Editing a minibinder against the PAH domain of C. elegans SIN-3

The target is the PAH domain of paired amphipathic helix protein sin-3 from Caenorhabditis elegans: GPPRVDEALAYLRVIKSTFSSDVPVYHRFLEIMKDFRAQRIETPDVIEQVAELLYDSPELVLGFNTFLPTG

The starting binder is a helical miniprotein of 75 residues: SQDEEFLEALYKYQEEVAATKSPEELQRELNRTIAGYILFNKIKKANPNMSFEELMKRTKKELDKLEKKHDEANQ

Predicted starting complex, target first:
């Protein structure tokens, strides 16, 4: 539903703001999410890739949203 | 290796609880797993001779702190 979309957008704004001086990190994060939603990578791959990308910011990981539909 | 043992233990735990959780709970568990993996690797790098059992114990302690701080920020 709409609340999950709003939460996802708020999270993306936080990620984009955090990496405003390192745009490739923001774009890499979006690619990981896109690959996961498209089932091109699985849970172990997501764990490793996001952990590598956000190694210095584990607090941001707790807000991570895969943009799944409600239900 | 200790990395592989950590990931294997987490996957086994997640498989055991997946049948009882909503999509929201599964997302929160995934988030917790990723943050835990980051913390585990940071603690291991800072403590190269620490046993796996102590690494897991320290990781859980730090993860609980991080999660509490996150929950307070998300009023």
């Amino acid at each position: 539903g709409p609340p999950r979309v709003d939460e996802a957008l708020a999270y993306l704004r936080v990620i984009k703001s955090t990496f405003s001086s390192d745009v490739p990190v923001y774009h890499r994060f979006l690619e990981i999410m896109k690959d996961f939603r498209a089932q091109r990578i699985e849970t172990p791959d997501v764990i490793e890739q996001v952990a590598e990308l956000l190694y210095d910011s584990p607090e941001l990981v707790l807000g991570f949203n895969t943009f799944l539909p409600t239900g | 290796s200790q990395d592989e043992e950590f990931l294997e233990a987490l996957y086994k735990y997640q498989e055991e609880v997946a049948a009882t959780k909503s999509p929201e709970e599964l997302q929160r568990e995934l988030n917790r797993t990723i943050a835990g993996y980051i913390l585990f690797n940071k603690i291991k790098k800072a403590n190269p001779n620490m046993s796996f059992e102590e690494l897991m114990k320290r990781t859980k302690k730090e993860l609980d702190k991080l999660e509490k701080k996150h929950d307070e920020a998300n009023q």

The site on the target is mostly helical. It offers hydrophobic side chains such as I47, V50, V61 and L62, along with polar groups on E7, Y11, E59 and N65. All structures and binding outcomes here are computed, and only experiment could confirm them.

Each candidate is made from the template, meaning the best design so far, and is compared with it. The first template is the starting binder, which cannot be placed reliably on the target. Edits always refer to binder residues.

1. Does A35I+H70M bring about stronger binding than that of the template? No, predicted binding weakens. A branched side chain replaces a small one in helix 2, and methionine replaces a polar ring in helix 3. Neither design has a dependable pose, so contacts cannot explain the loss.

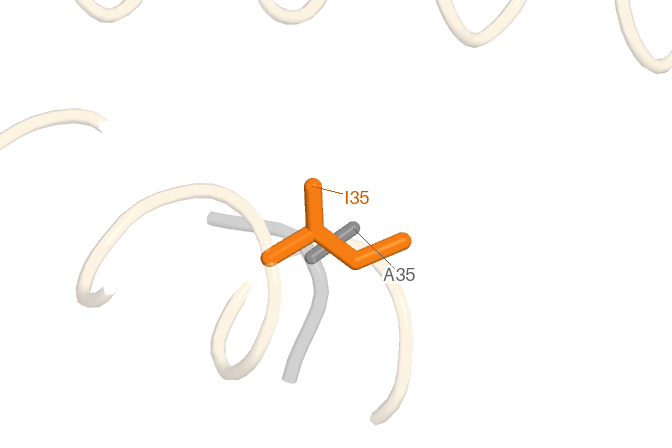
A35I, with the old binder laid onto the new pose, the old side chain gray and the new one orange; target residues, blue in close-ups, are too distant to draw here. In every panel, a dashed line is a polar contact in that particular model; the description keeps to bonds found in a majority of the models.

2. Does Y11R+N31G+H70F improve complementarity with the target? No, modelled binding is essentially unchanged. Helix 1 gains a positive charge, helix 2 a flexible glycine and helix 3 a nonpolar ring. The pose stays uncertain, and the edits could be individually neutral or could cancel out.

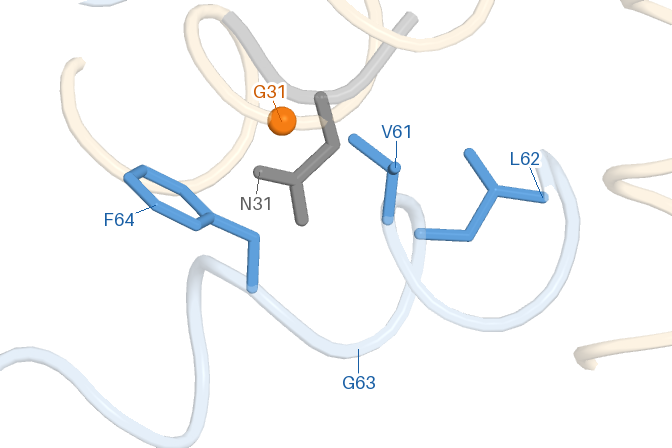
N31G, shown with target residues V61, L62, G63 and F64.

3. Suppose N31I+Y37H were present: would this be a poorer binder? Yes, a poorer one is predicted. In helix 2, one edit removes an amide capable of hydrogen bonding and the other shrinks an aromatic side chain. Without a trustworthy pose, the cause remains open.

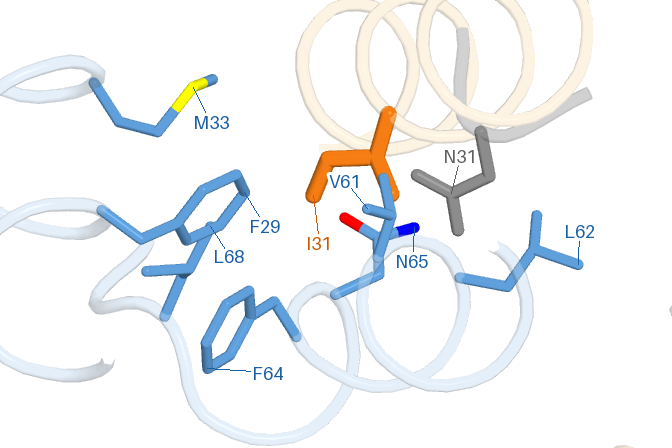
N31I, with target residues including F29, M33, V61 and N65.

4. How is the effect of P23N on binding best characterised? As neutral: computed binding is about the same. Asparagine relaxes the backbone restriction that proline imposes early in helix 2, but the binder still finds no well-defined place on the target.

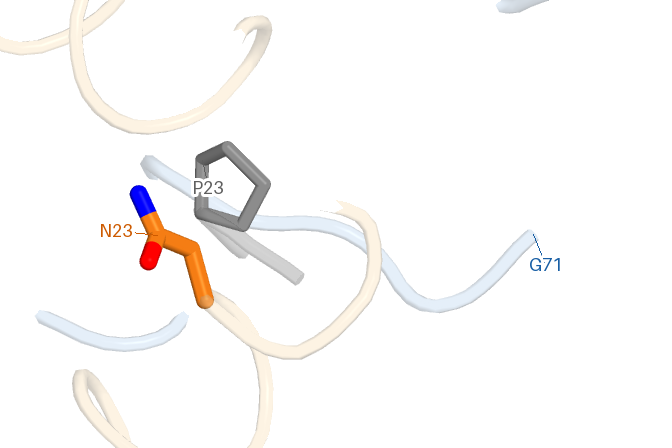
P23N, shown with target residue G71.

5. Does the N31W+T33I+I34M candidate enhance binding? No, it is expected to reduce binding. Helix 2 gains considerable nonpolar bulk, yet its placement remains unresolved. Added hydrophobic surface alone is apparently not enough.

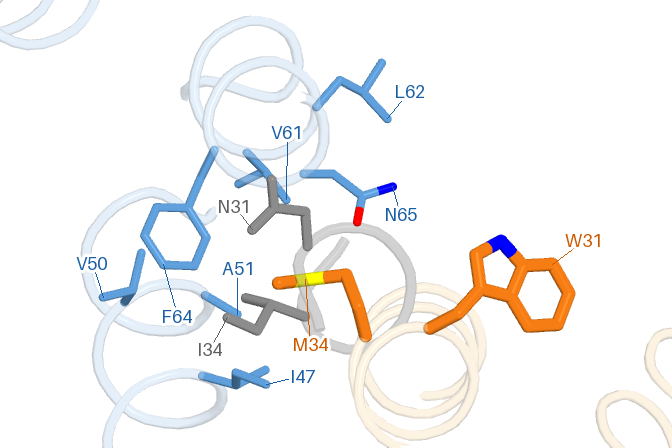
I34M and N31W, with target residues including I47, V50, V61 and F64.

6. If we make L7Y+Y11F+K42M, do we lose affinity? No, predicted affinity is roughly kept. Helix 1 now has aromatic rings at both 7 and 11, and helix 2 loses a positive charge. There is no reliable interface to interpret, and the edits are not retained.

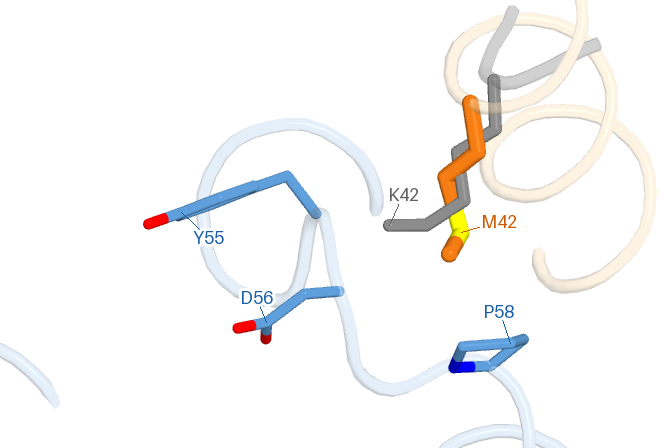
K42M, shown with target residues Y55, D56 and P58.

7. Does Y13F+Q27F+K42Q give stronger binding than the template? No, modelled binding about matches it. The edits remove a hydroxyl from helix 1, and add a ring and remove a charge in helix 2. How the two proteins meet is still unclear.

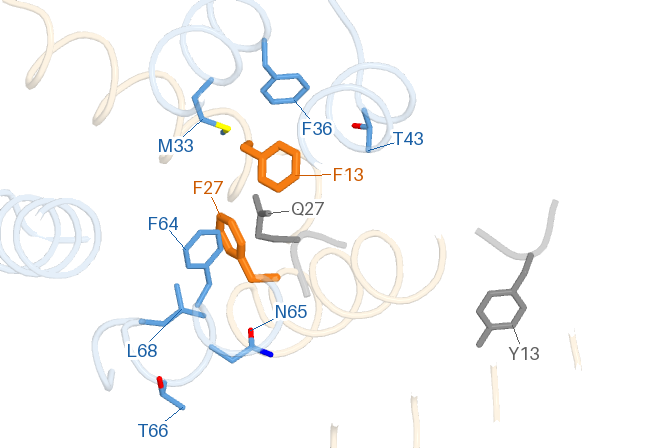
Q27F and Y13F, with target residues including F36, T43, F64 and L68.

8. Does A35W+H70M improve the fit at the interface? No, computed binding worsens. As in candidate 1, a larger residue at 35 comes with methionine at 70. Either edit could be responsible, and there are no credible contacts to tell them apart.

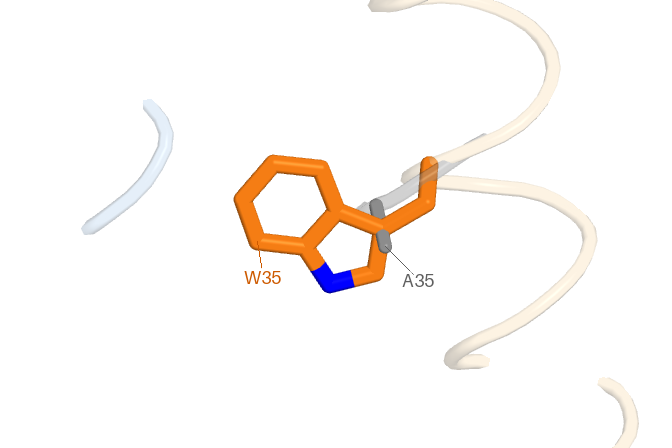
A35W, with the old binder laid onto the new pose and no target residue near enough to draw.

9. Would the binder be poorer with Q27I+N31T+H70F? Yes, it is predicted to be poorer. Helix 2 receives two beta-branched residues, which generally suit helices less well than glutamine does, and helix 3 loses its histidine. With the pose undetermined, any structural explanation is a guess.

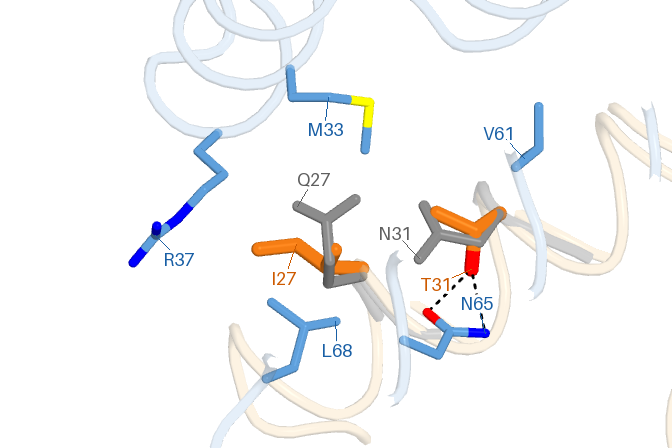
Q27I and N31T, with the old binder laid onto the new pose and target residues M33, R37, V61, N65 and L68.

10. What is the effect of A35Y+K42H+H70N on binding? Unfavourable: modelled binding suffers, again without a settled pose. Isoleucine, tryptophan and tyrosine at 35 all appear in losing candidates. That may reflect a preference for a small residue, but each comes with an edit to binder H70.

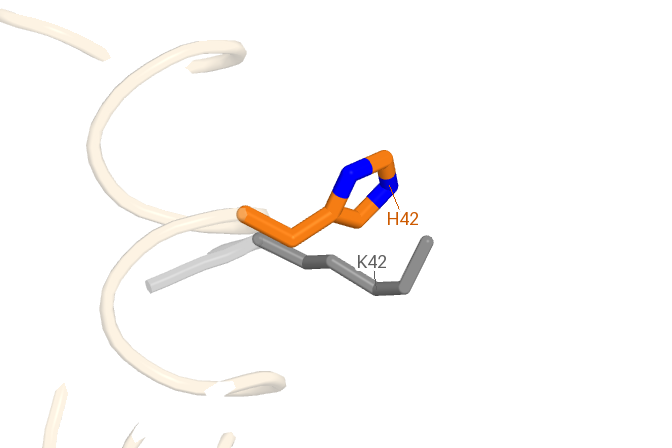
K42H, with the old binder laid onto the new pose and no target residue within drawing range.

11. Does N31W+K42L enhance binding to the target? No, it reduces predicted binding. Both edits make helix 2 more hydrophobic. Tryptophan at 31 is shared with candidate 5 and so is a suspect, though neither candidate isolates it or yields dependable contacts. The starting binder remains the template.

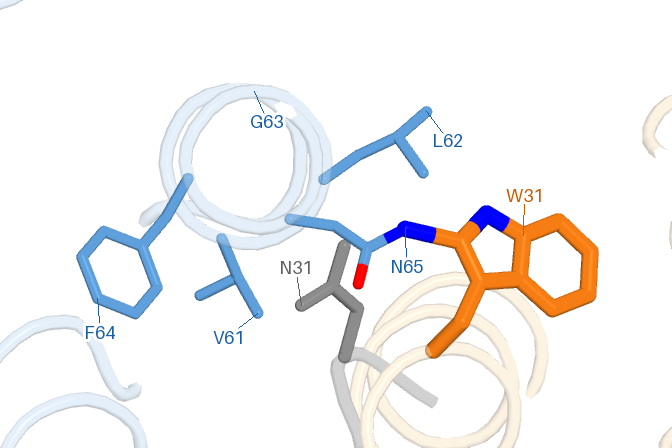
N31W, shown with target residues V61 through N65.

12. If we make Y11R alone, do we lose affinity? No, we gain predicted affinity, and this candidate becomes the template. The binder now has a definable pose, although its R11, in helix 1, makes no consistent contact with the target. The gain belongs to this edit, but no direct contact explains it. One possibility is that a charged side chain here discourages competing orientations. Candidate 2 carries the same edit without benefit, which suggests that N31G, H70F or both offset it.

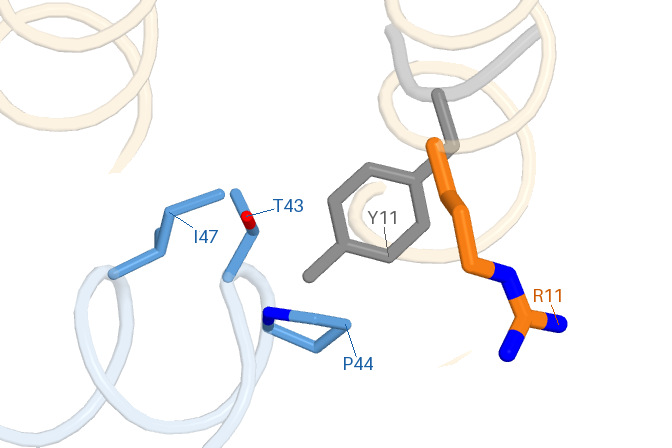
Y11R, shown with target residues T43, P44 and I47.

13. Does I34F+E67V bring about stronger binding than the new template? No, predicted binding weakens sharply. In the template, I34 of helix 2 nestles among target I47, V50, A51, V61 and F64, while E67 of helix 3 rests against target L62. After the edits, the pose is no longer reliable. A rigid phenyl ring may be too large for a hollow that accommodates isoleucine, though the shorter, branched valine at 67 could also contribute.

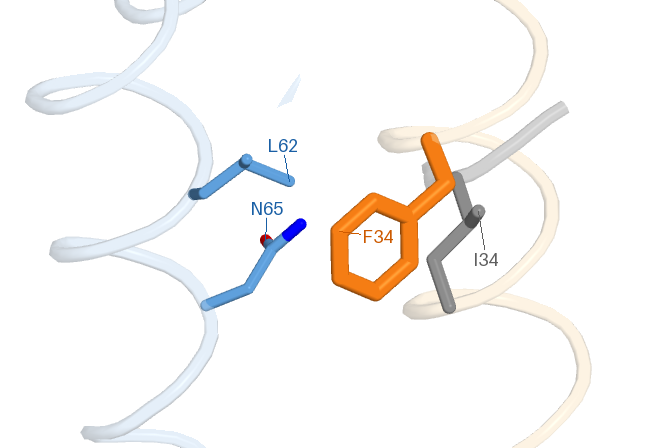
I34F, with the old binder laid onto the new pose and target residues L62 and N65.

14. Does L26F improve complementarity at the interface? No, computed binding is about unchanged, and the edit is not kept. Binder L26, in helix 2, has no lasting target contact, and phenylalanine only grazes target T43 and F67. Elsewhere, binder R11, Q27 and N31 gain packing against target P44, F64 and V61 respectively, while binder E67 leaves target L62. Position 26 seems too peripheral for a larger side chain to pay off.

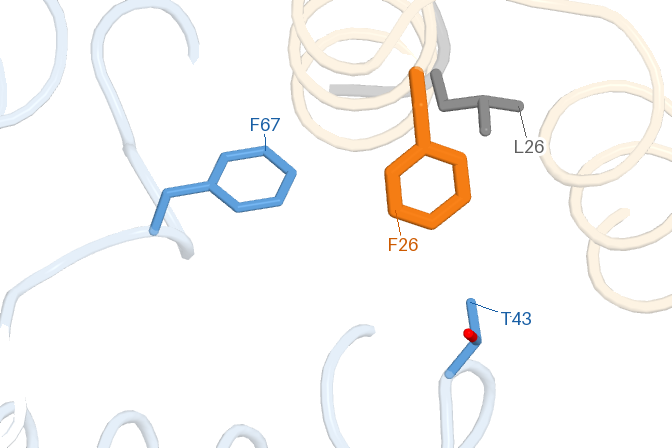
L26F, shown with target residues T43 and F67.

15. Suppose Q14L+R32E were present: would binding be poorer? Yes, it is modelled as poorer. In the template, Q14 of helix 1 just brushes target T43 and I47, and R32 of helix 2 lightly touches target L62. The edited binder has no dependable pose, a change that such slight contacts do not explain. Reversing the charge at 32 might be unwelcome at a site with several acidic residues, but that edit is not tested alone.

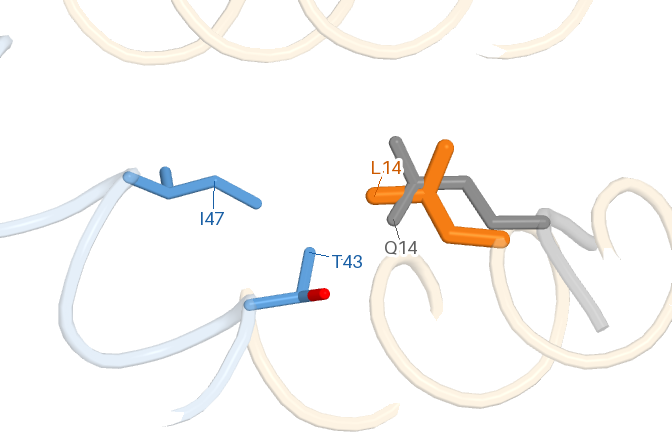
Q14L, shown with target residues T43 and I47.

16. How is the effect of E24W+Q27I+K42L best characterised? As highly favourable: predicted binding improves greatly, and all three helix 2 edits enter the template. Binder E24 forms a salt bridge with target R4, whereas W24 lies against target E7, A8, Y11, L68 and P69 and hydrogen bonds to E7. Binder Q27 hydrogen bonds to target F64 and T66 and touches N65 and F67, whereas I27 packs against target Y11 and L68. At 42, lysine's contacts with target Y55 and its salt bridge to D56 give way to leucine against target P58.

The pose also shifts. Binder Q2 reaches target L30, binder D3 reaches target L9 and L12, and binder N31 loses its hydrogen bonds to the target backbone at L62 and F64. The gain plausibly comes from exchanging polar contacts for buried nonpolar surface, with tryptophan supplying both a broad ring and a hydrogen bond donor, but no single edit can take the credit.

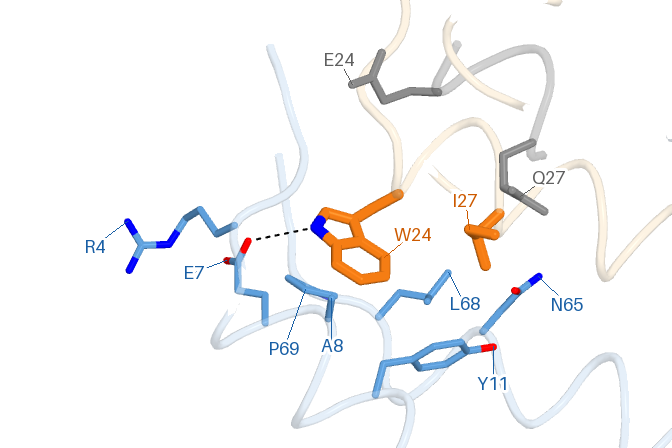
Q27I and E24W, with target residues R4, E7, A8, Y11, N65, L68 and P69.

17. Does the L26F+I27Q+N41K candidate enhance binding? No, expected binding is much the same, so the template stands. In helix 2, F26 meets target F36 where leucine has no steady partner, Q27 keeps target L68 but loses target Y11, and position 41 stays out of regular contact. Binder L7 gains target I47 and E48, and binder L10 gains I47, while binder Q2 and D3 lose their hold on target L30, L9 and L12. These changes may balance, and isoleucine at 27 appears dispensable in this combination.

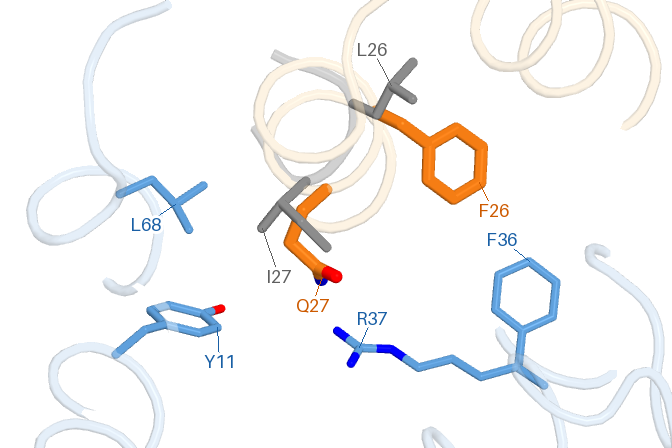
I27Q and L26F, with target residues Y11, F36, R37 and L68.

18. If we make L10A+K12R, do we lose affinity? No, computed affinity rises, and both helix 1 edits are carried forward. Binder L10 leans on target P3, whereas A10 only skims target I47. Binder K12 contacts target F36, R37 and Q39 and forms a salt bridge with E42, whereas R12 has no persistent partner. Binder Q2 and D3 also lose contacts, but binder L7, R11 and Q14 now settle against target I47, P44 and T43 respectively. The edited residues' own contacts do not explain the gain. Helix 1 may sit better as a whole, through either edit or both.

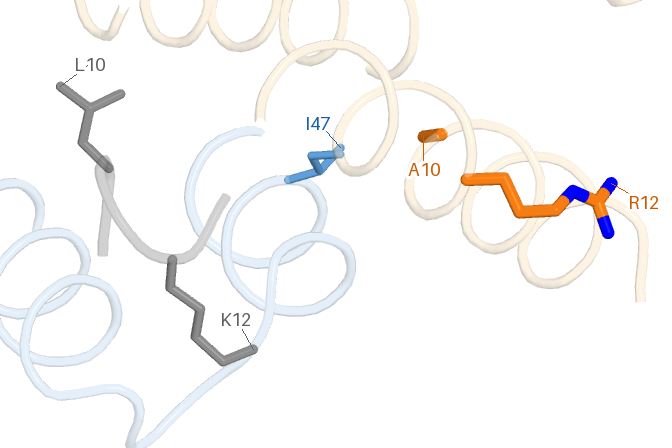
K12R and L10A, with the old binder laid onto the new pose and target residue I47.

19. Does P23V+W24E+H70F bring about stronger binding than the template? No, predicted binding weakens greatly. In helix 2, P23 fits against target G1, P2 and P3, whereas V23 scarcely reaches target R37. E24 keeps only target P69 from tryptophan's broad patch and loses the hydrogen bond to target E7. In helix 3, F70 retains target L62 and adds packing on target Y11, E59 and G63, but cannot make histidine's hydrogen bond to the E59 backbone.

Elsewhere, binder I27 and N31 lose target Y11, and binder L30 loses target I47. A new salt bridge from binder R11 to target E42 and new packing on target F36 evidently fail to compensate. Losing the tryptophan is a likely cause, consistent with candidate 16, although the other edits may share the blame.

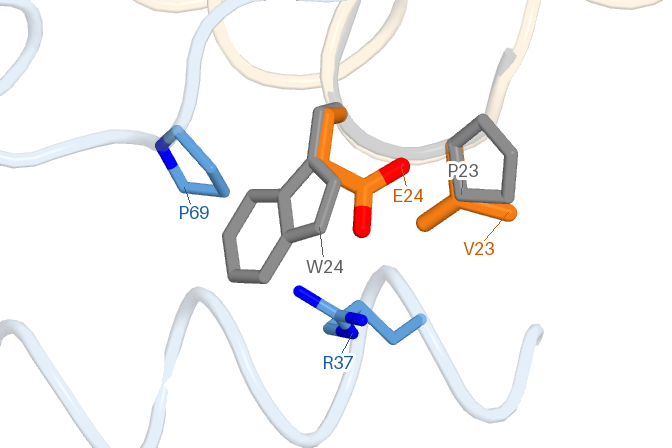
W24E and P23V, with the old binder laid onto the new pose and target residues R37 and P69.

The best design overall is candidate 18, which carries L10A+Y11R+K12R+E24W+Q27I+K42L. It is predicted to bind far better than the starting binder, and its interface is modelled with confidence.

Its sequence is: SQDEEFLEAARRYQEEVAATKSPWELIRELNRTIAGYILFNLIKKANPNMSFEELMKRTKKELDKLEKKHDEANQ

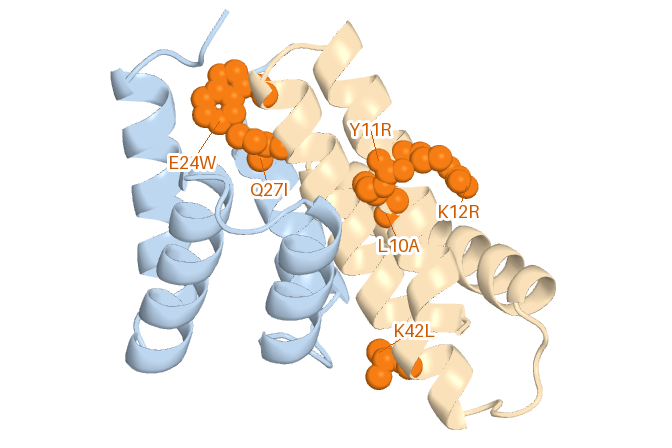
The whole final complex, with the target pale blue, the binder pale orange and the side chains that differ from the start as orange spheres.

What, then, does this target want from a binder? The predictions favour a largely hydrophobic face on helix 2. At one end, binder P23 meets the target's first residues, W24 spreads across target E7, A8, Y11, L68 and P69, and I27 adjoins it. Further along, binder I34 fits among target I47, V50 and V61, supported by binder L30, T33 and Y37 against I47. Binder A35, I38 and L39 gather around target P58. Polar side chains belong where they have partners: binder N31 hydrogen bonds to target Y11 and N65, and binder R28 to the target backbone at N65 and P69.

The other helices complete the modelled interface. In helix 1, L7, R11 and Q14 cover the target's T43 to E48 stretch, and arginine is favoured over tyrosine at 11, the only gain traced to a single edit. In helix 3, L63, L66 and E67 cover target P58, E59 and L62, while binder K69 offers a positive charge to E59 and binder H70 a hydrogen bond to its backbone.

The predictions disfavour candidates with bulkier residues at 34 or 35, large hydrophobic residues at 31, or glutamate at 24 or 32, and no candidate that replaces H70 improves. These cautions all rest on combined edits, many without a reliable pose. Overall, the predictions favour adding nonpolar surface where the target has room for it, while preserving small, close-fitting side chains and polar groups that have partners.